The target is a bacterial KTSC domain-containing protein: MRRRPLESSSLRAAGYDGARRVLDVEFHTGRIYRYFAVPREVYTGLLAAASKGRYYNAHIRDNYDYDRLA

The starting antibody Fv, numbered sequentially along each chain: VH: EVQLVESGGGVVQPGRSLRLSCAASGFTFSSYMMHWVRQAPGKGLEWVAVIGRKSAFTYYADSVKGRFTISRDNSKSTLYLQMNNLRAEDTAVYYCARIPPHGRPPSRNEDSLRDYWGQGTLVTVSS VL: QSVLTQPPSVSAAPGQKVTISCSGSSSIMANVVVSWYQQLPGTAPKLLIYDNNKRASGIPDRFSGSKSGTSATLGITGLQTGDEADYYCGTPDANKPGSVFGGGTKLTVL

Predicted complex (target, then binder):
Amino acid sequence: MRRRPLESSSLRAAGYDGARRVLDVEFHTGRIYRYFAVPREVYTGLLAAASKGRYYNAHIRDNYDYDRLA
Amino acid sequence: EVQLVESGGGVVQPGRSLRLSCAASGFTFSSYMMHWVRQAPGKGLEWVAVIGRKSAFTYYADSVKGRFTISRDNSKSTLYLQMNNLRAEDTAVYYCARIPPHGRPPSRNEDSLRDYWGQGTLVTVSS
Amino acid sequence: QSVLTQPPSVSAAPGQKVTISCSGSSSIMANVVVSWYQQLPGTAPKLLIYDNNKRASGIPDRFSGSKSGTSATLGITGLQTGDEADYYCGTPDANKPGSVFGGGTKLTVL
């Protein structure tokens, strides 16, 4: 999965695997979290959000099962 | 106290099917992702499958994809593994496990930094 | 045939220190966290270390972990006969959902 850079103070990059519905979110700390069963519209919403950090906290962080990748 | 108890193992011929069960107690089963991990006799650990809290997703190791189906019944606090078209290389002890995420995102409390495994159930695939 | 390589066995006397290595290619190891599991004879595995160097709940501080690049190390000091077990490293799969385990290391306490 390739991650694309984000313009955000907290998030460095995000990547999405549509076949597996997996979203990887990379933070500027270097930590990466893998979220499961994420709809594509949640990913495209993250890319389009004016504040990507607020979008992540509102729509992603607590709404999906996850694991820490890195 | 958390308990996971596997059952349904046995000796079967190649090509046959077997269904494993894992009875969970001592925790809110519906709040956790659940895993199957296997270990061939005298060999190391191999992750097999995972299922999300509401069965919203399943993922499988390539070695079992298309043949095995993980499922759960949250009303019975039970995890299942349906194993079809069994092969000799599927011979293993099968463990049911509650494995926590390897770390939490910033800003949230984690109740447990501990995994829990059952005792395992042996599946032998032999002619 | 694990993609994570561990020595097959290590041994040391009671009271001594031992280390167990885990290595893999940079595509597997460089950008993932490492966990360590203990499997006592006849029992299921138990998590010892997660997030490269953090001890799981109830694990004494004589168990430690570290990671550098494509190599990770489990350290055990003050060896006890009860530490005789198989030890596995584990990582998330970097490319798809799932986990990868090392081949395991048998620790003998002489």
């Amino acid at each position: 999965m390739r991650r694309r850079p984000l313009e955000s103070s907290s998030l460095r990059a995000a990547g999405y695997d549509g076949a597996r519905r997996v979203l990887d979110v990379e933070f500027h700390t270097g930590r990466i979290y893998r979220y499961f069963a994420v709809p594509r519209e949640v990913y495209t919403g993250l890319l389009a959000a004016a504040s990507k950090g607020r979008y992540y906290n509102a729509h992603i962080r607590d709404n999906y099962d996850y694991d820490r990748l890195a | 106290e958390v308990q996971l108890v596997e059952s349904g193992g046995g000796v079967v011929q190649p090509g046959r099917s077997l269904r494993l069960s894992c009875a969970a107690s001592g925790f809110t089963f519906s709040s956790y992702m659940m895993h199957w991990v296997r270990q061939a006799p005298g060999k190391g650990l191999e992750w097999v499958a995972v299922i999300g809290r509401k069965s919203a997703f399943t993922y499988y190791a390539d070695s079992v994809k298309g043949r095995f189906t993980i499922s759960r019944d949250n009303s019975k606090s039970t995890l299942y593994l349906q194993m079809n078209n069994l092969r000799a290389e599927d011979t293993a002890v099968y463990y049911c496990a509650r494995i926590p995420p390897h770390g939490r995102p910033p800003s949230r409390n984690e109740d447990s930094l501990r995994d829990y495994w059952g005792q395992g159930t042996l599946v032998t695939v032999s002619s | 045939q694990s993609v994570l390589t561990q020595p097959p066995s290590v041994s040391a006397a009671p009271g001594q220190k031992v280390t167990i290595s885990c290595s893999g290619s940079s595509s597997i190891m460089a950008n993932v966290v490492v966990s360590w599991y203990q499997q006592l004879p006849g029992t299921a595995p138990k998590l010892l270390i997660y997030d490269n160097n953090k001890r799981a709940s109830g694990i004494p501080d004589r168990f430690s972990g570290s990671k550098s690049g494509t190599s990770a190390t489990l350290g055990i000091t003050g060896l006890q006969t009860g530490d005789e077990a198989d030890y596995y490293c584990g990582t998330p799969d970097a490319n798809k959902p799932g986990s990868v385990f090392g081949g395991g290391t048998k620790l003998t306490v002489l």

All structures and binding outcomes here are computed predictions, and none has been tested by experiment.

## Heavy-chain position 108

The variant with R to K at position 108, in CDR-H3, is predicted to leave this binder about as able to bind the target. Heavy-chain R108 forms a salt bridge with the target's D62, whereas the lysine only grazes target R61. Elsewhere, light-chain V33 picks up packing against target L69. The salt bridge appears dispensable in this setting, and the starting design remains the incumbent, the best so far.

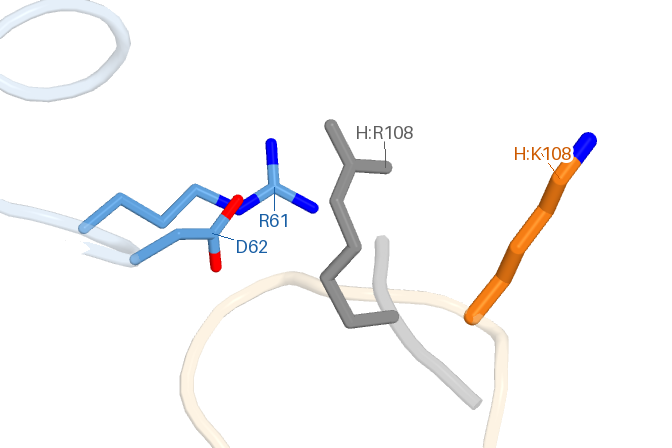
Heavy-chain R to K at position 108, with the old side chain in gray, the new one in orange, and target R61 and D62 in blue. Each close-up shows one of several predicted models, with close polar atoms joined by dashes; the text goes by what most predictions agree on, which may be fewer bonds.

## Light-chain position 92

Let's talk about P to H at position 92, in CDR-L3. It is predicted to hurt binding. The proline rests against target L69. Histidine keeps that contact and also packs against and hydrogen-bonds to target D67, but heavy-chain H102 loses its own side-chain hydrogen bond to D67. The new histidine may simply be taking a partner from the existing one, while giving up proline's rigidity. The proline stays.

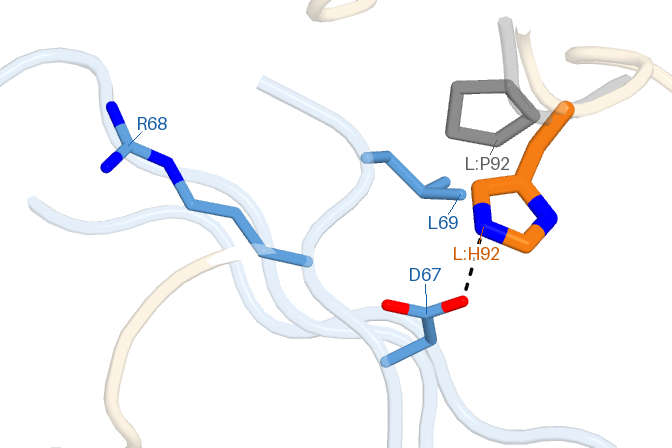
Light-chain P to H at position 92, with target D67, R68 and L69.

## Heavy-chain position 103

Modelled affinity following G to P at position 103, in CDR-H3, turns out higher. The glycine only brushes target Y33, Y66 and R68, while with proline the backbone makes a hydrogen bond to Y33.

The neighbors adjust too. Heavy-chain H102 moves its backbone hydrogen bond from target D67 to Y66 and packs against R68, and heavy-chain R104 gains a hydrogen bond to the backbone of target R61. Heavy-chain M33 does lose contact with target F36. Proline restricts the backbone far more than glycine, so it plausibly holds the loop in a shape that fits. This variant becomes the incumbent.

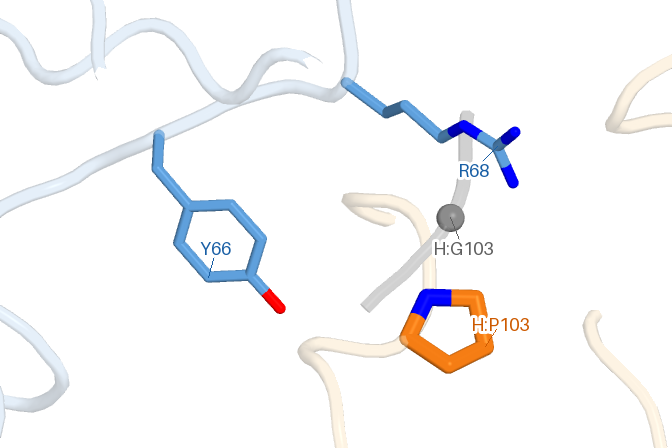
Heavy-chain G to P at position 103, with target Y66 and R68.

## Light-chain position 92 again

On the new incumbent, P to H at position 92 is expected to leave the binder far less able to bind. The proline still sits against target L69, but the histidine variant cannot be placed on the target with confidence, so there are no new contacts to interpret. Histidine has now fared poorly here in two backgrounds, and it is dropped.

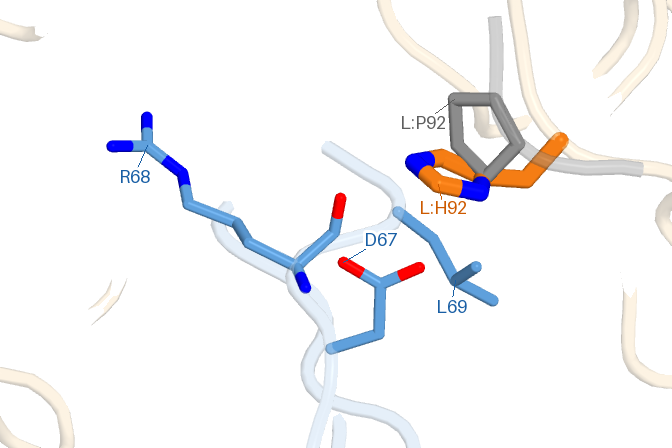
Light-chain P to H at position 92, shown with target D67, R68 and L69.

## Light-chain position 33

Consider V to L at position 33, in CDR-L1. It hurts predicted binding. The valine packs against target R68 and A70, and its backbone hydrogen-bonds to the backbone of L69. Leucine keeps all this and adds packing against L69.

However, light-chain D51 no longer packs against target R68. Some contacts improve elsewhere, including heavy-chain M33 with target F36, but the larger side chain may crowd this stretch of target strand. The incumbent keeps its valine.

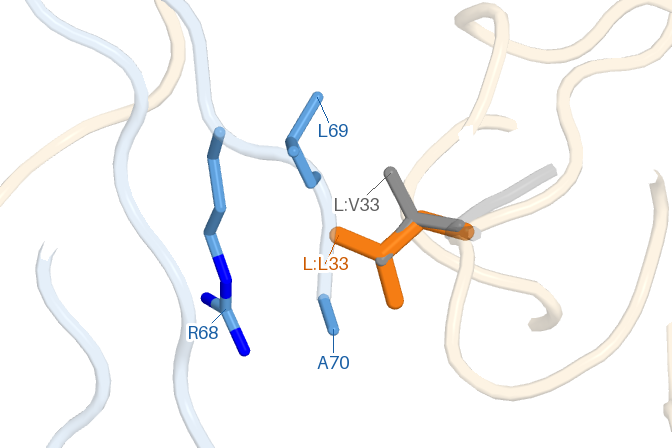
Light-chain V to L at position 33, with target R68, L69 and A70.

## Light-chain position 93

Computed affinity following D to N at position 93, in CDR-L3, is essentially unchanged. Both residues hydrogen-bond to target R34 through their backbone, and heavy-chain M33 regains contact with target F36. Because the bond does not use the side chain, it makes sense that removing the negative charge matters little. The incumbent stands.

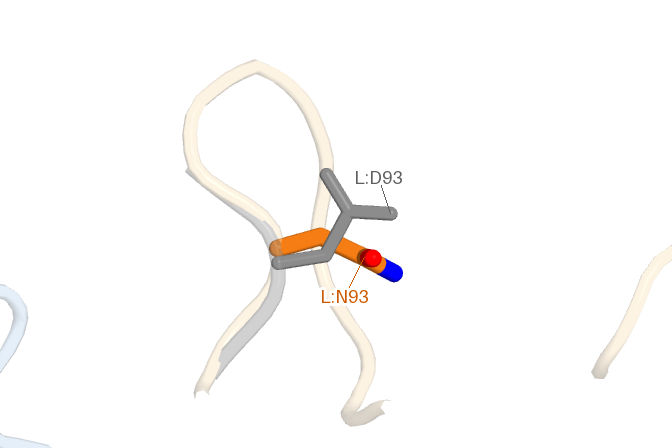
Light-chain D to N at position 93, with no target residue near enough to be drawn.

## Heavy-chain position 59

The variant with Y to K at position 59, in CDR-H2, is predicted to be a much weaker binder. The tyrosine hydrogen-bonds to the backbone of target R20 and packs against F36, while lysine finds no stable contact.

The loss reaches the light chain, where D93 gives up its bond to target R34 and P97 its packing against R20. A flexible, positive side chain is probably a poor substitute for an aromatic ring between a phenylalanine and an arginine. The tyrosine is retained.

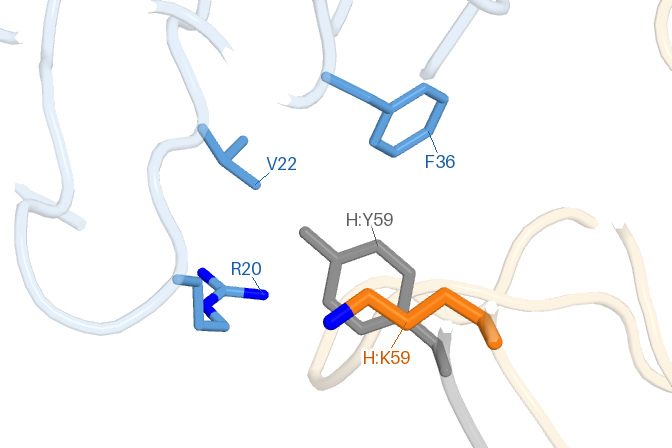
Heavy-chain Y to K at position 59, with target R20, V22 and F36.

## Heavy-chain position 101

Let's look at P to L at position 101, in CDR-H3. It helps binding in the model. Both residues pack against target Y66, so the visible gains lie elsewhere. Heavy-chain M33 recovers target F36, light-chain K96 packs against target R20, and light-chain P97 reaches target V22. Heavy-chain R104 also sheds a close approach to the like-charged target R61.

Leucine may fit the tyrosine ring better and let the whole Fv settle, though the local contacts alone do not show this. The replacement joins heavy-chain P103 in the incumbent.

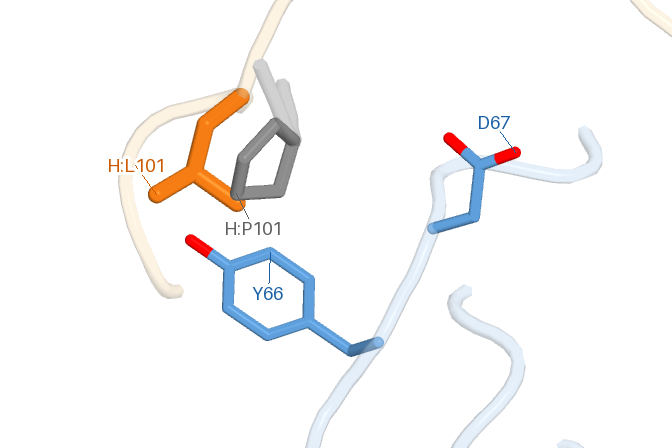
Heavy-chain P to L at position 101, with target Y66 and D67.

## Light-chain position 94

Predicted affinity following A to S at position 94, in CDR-L3, comes out lower. Alanine and serine make the same backbone hydrogen bond to target R34, and the added hydroxyl finds no partner on the target. The contacts do not explain the drop. The alanine stays.

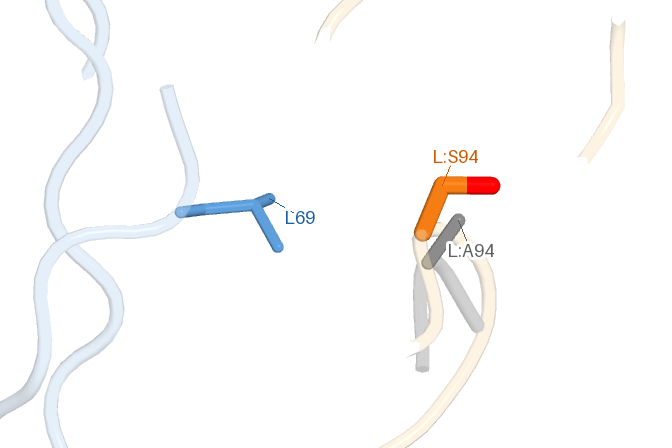
Light-chain A to S at position 94, with target L69.

## Heavy-chain position 106

With P to Y at position 106, in CDR-H3, the binder is expected to bind about as well as the incumbent. The proline lightly touches target N57 and R61. Tyrosine reaches further, hydrogen-bonding to the backbone of target S10 and packing against F27.

Meanwhile, heavy-chain P105 loses its backbone bond to target R61, and heavy-chain R104 again lies close to that positive charge. The gains and losses seem to cancel, and the replacement is not carried forward.

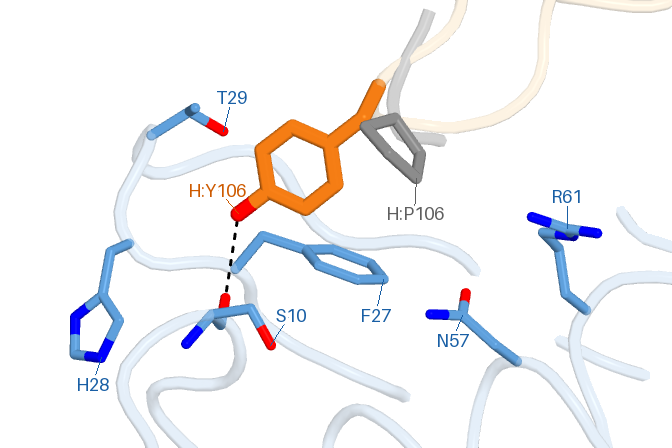
Heavy-chain P to Y at position 106, with nearby target residues including S10, F27, N57 and R61.

## Light-chain position 33 again

Now take V to S at position 33. It is predicted to help binding. Serine preserves the backbone pairing with target L69 but gives up valine's packing against A70, and light-chain V32 loses touch with L69.

The benefit appears around the target's arginines. Heavy-chain E110 forms salt bridges with R31 and R68, heavy-chain H102 hydrogen-bonds to R68, and light-chain K54 no longer sits close to either positive charge. Taken with the leucine result, this suggests that a small, polar side chain leaves room for better charge pairing. This variant is the new incumbent.

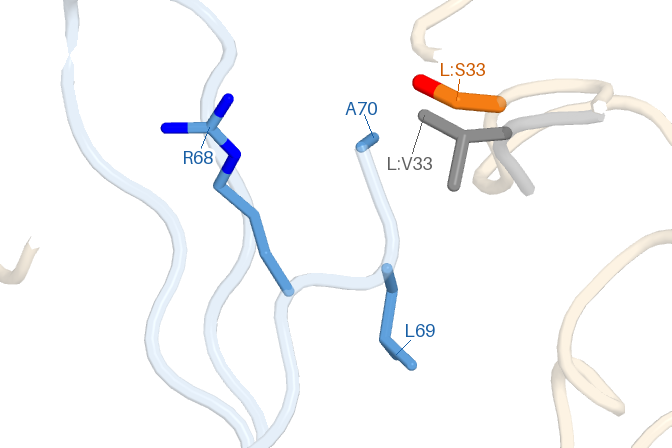
Light-chain V to S at position 33, with target R68, L69 and A70.

## Heavy-chain position 104

Modelled affinity following R to G at position 104, in CDR-H3, is far lower. The arginine forms a salt bridge with target D62, hydrogen-bonds to the backbone of R61, and packs against R61, D62 and Y66. Glycine offers only a backbone bond to Y66.

Heavy-chain L101 and H102 also lose their hold on target Y66, and heavy-chain P105 loses its bond to R61. The arginine seems to anchor the surrounding loop, and it is kept.

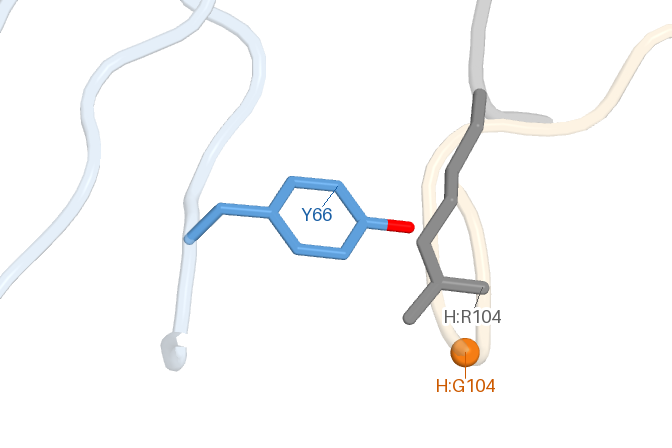
Heavy-chain R to G at position 104, with target Y66 and the old binder laid onto the new pose.

## Light-chain position 97

The variant with P to V at position 97, in CDR-L3, is thought to be about as able to bind the target. Proline packs against target R20, V22 and F36, and valine keeps only F36. The heavy chain appears to compensate: Y59 packs against target V22 and shifts its hydrogen bond to the backbone of R20, while F57 touches target A37. The incumbent does not change.

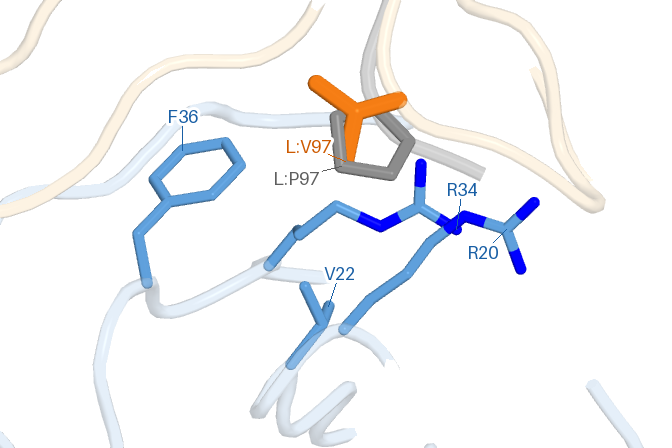
Light-chain P to V at position 97, with target R20, V22, R34 and F36.

## Serine at heavy-chain position 104

Let's talk about R to S at position 104. It hurts predicted binding. Serine still packs against target R61 and hydrogen-bonds to Y66 through both backbone and side chain, but the salt bridge to D62 and the bond to the R61 backbone are gone.

Heavy-chain R53 gains a bond to the backbone of target Y64, and heavy-chain P106 packs against R61. These contacts may soften the loss compared with glycine, but the incumbent keeps its arginine.

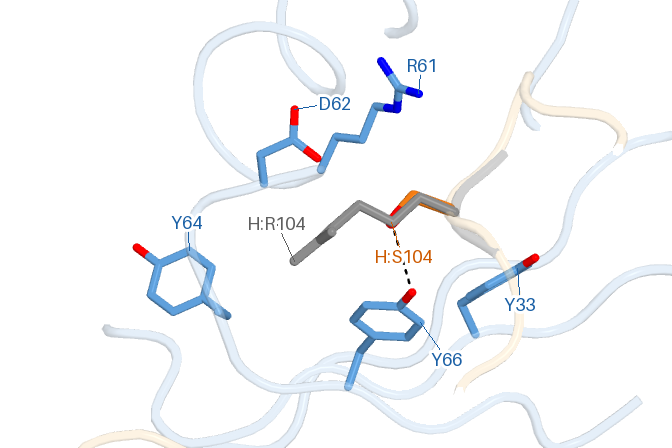
Heavy-chain R to S at position 104, with target Y33, R61, D62, Y64 and Y66.

## Heavy-chain position 103 again

Computed affinity following P to G at position 103, which restores the starting residue, turns out much lower. The backbone bond to target Y33 disappears, and glycine merely skims Y66 and R68. Heavy-chain L101 loses its packing against target Y66, and heavy-chain H102 loses its bonds to Y66 and R68, gaining only packing against D67. This supports the idea that the proline organizes its neighbors, and it stays.

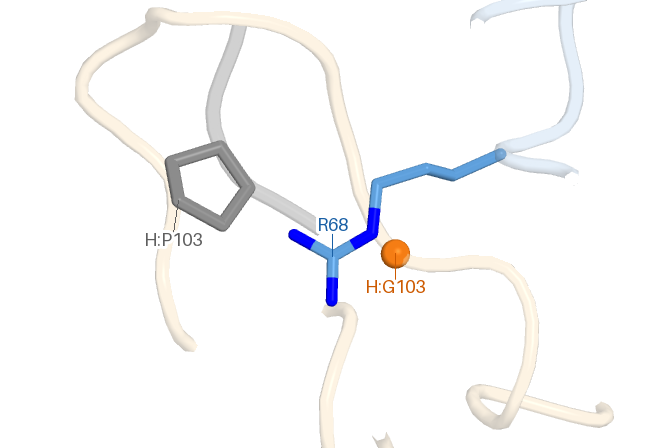
Heavy-chain P to G at position 103, with target R68 and the old binder laid onto the new pose.

## Tyrosine at heavy-chain position 104

The variant with R to Y at position 104 is predicted to leave the binder far less able to bind. The ring packs against target Y35, R61 and Y66, but it replaces neither the D62 salt bridge nor the bond to the R61 backbone. Heavy-chain P105 also loses its bond to target R61, and heavy-chain E110 its salt bridge with R31.

Since glycine, serine and tyrosine all fall short, the position probably needs arginine's combination of reach, charge and hydrogen bonding. The incumbent stands.

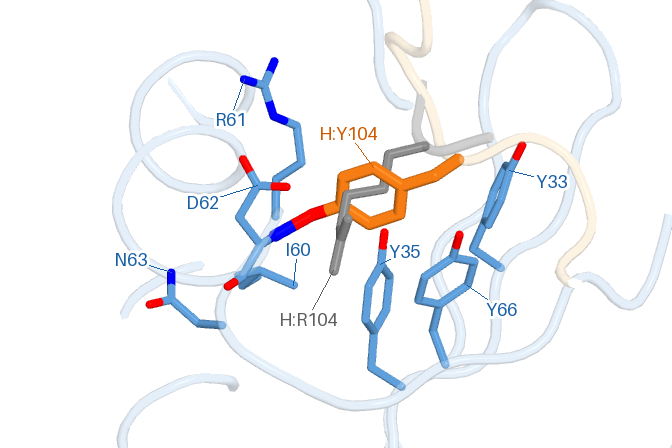
Heavy-chain R to Y at position 104, with nearby target residues including Y35, R61, D62 and Y66.

## Heavy-chain position 105

Consider P to R at position 105, in CDR-H3. It hurts modelled binding badly. The proline packs against target F27 and Y33, with a backbone bond to R61. Arginine abandons these contacts to form a salt bridge with target D62, and packs against R61 despite their like charges.

Heavy-chain R104 then loses its bond to the R61 backbone and its packing against target D62 and Y66. The second arginine appears to compete with the first, so the proline is kept.

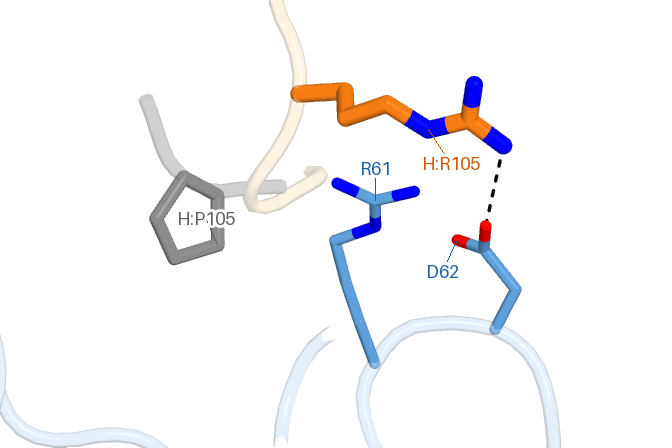
Heavy-chain P to R at position 105, with target R61 and D62 and the old binder laid onto the new pose.

## What this target wants

The best design carries G to P at position 103 and P to L at position 101 in the heavy chain, and V to S at position 33 in the light chain. It is predicted to bind far better than the starting design, with a confidently modelled interface.

Its sequences are: VH: EVQLVESGGGVVQPGRSLRLSCAASGFTFSSYMMHWVRQAPGKGLEWVAVIGRKSAFTYYADSVKGRFTISRDNSKSTLYLQMNNLRAEDTAVYYCARIPLHPRPPSRNEDSLRDYWGQGTLVTVSS VL: QSVLTQPPSVSAAPGQKVTISCSGSSSIMANVSVSWYQQLPGTAPKLLIYDNNKRASGIPDRFSGSKSGTSATLGITGLQTGDEADYYCGTPDANKPGSVFGGGTKLTVL

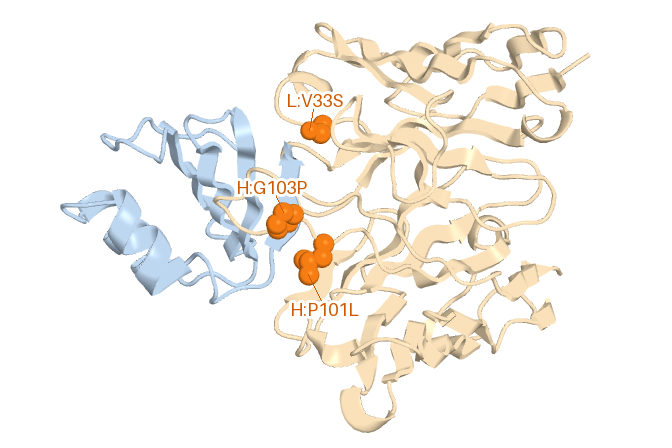
The whole final complex, with the target in pale blue, the binder in pale orange, and side chains that differ from the start as orange spheres.

The predictions favor a firmly shaped CDR-H3 lying against the target's F27, Y33 and Y66. In the heavy chain, that means a hydrophobic leucine at 101, prolines at 103 and 105, and an arginine at 104 to engage target D62 and the backbone of R61. Heavy-chain Y59 supplies an aromatic, hydrogen-bonding side chain beside target R20. Heavy-chain M33, R53 and F57 surround target D65, though they were never varied.

In the light chain, the models favor a small, polar residue at 33, with its backbone paired to target L69. This accompanies salt bridges from heavy-chain E110 and light-chain D51 to target R31 and R68. CDR-L3 holds target R34 through its backbone and does best with proline at 92 and alanine at 94, among the residues tried. Light-chain positions 93 and 97 and heavy-chain positions 106 and 108 each tolerate the replacement tested.

The predictions argue against glycine at heavy-chain 103, giving up the arginine at 104, lysine at 59, and leucine at light-chain 33. They also disfavor new side chains that seem to compete for a partner already engaged, as histidine at light-chain 92 and arginine at heavy-chain 105 do. On this target, a new contact is worth judging by what it costs its neighbors.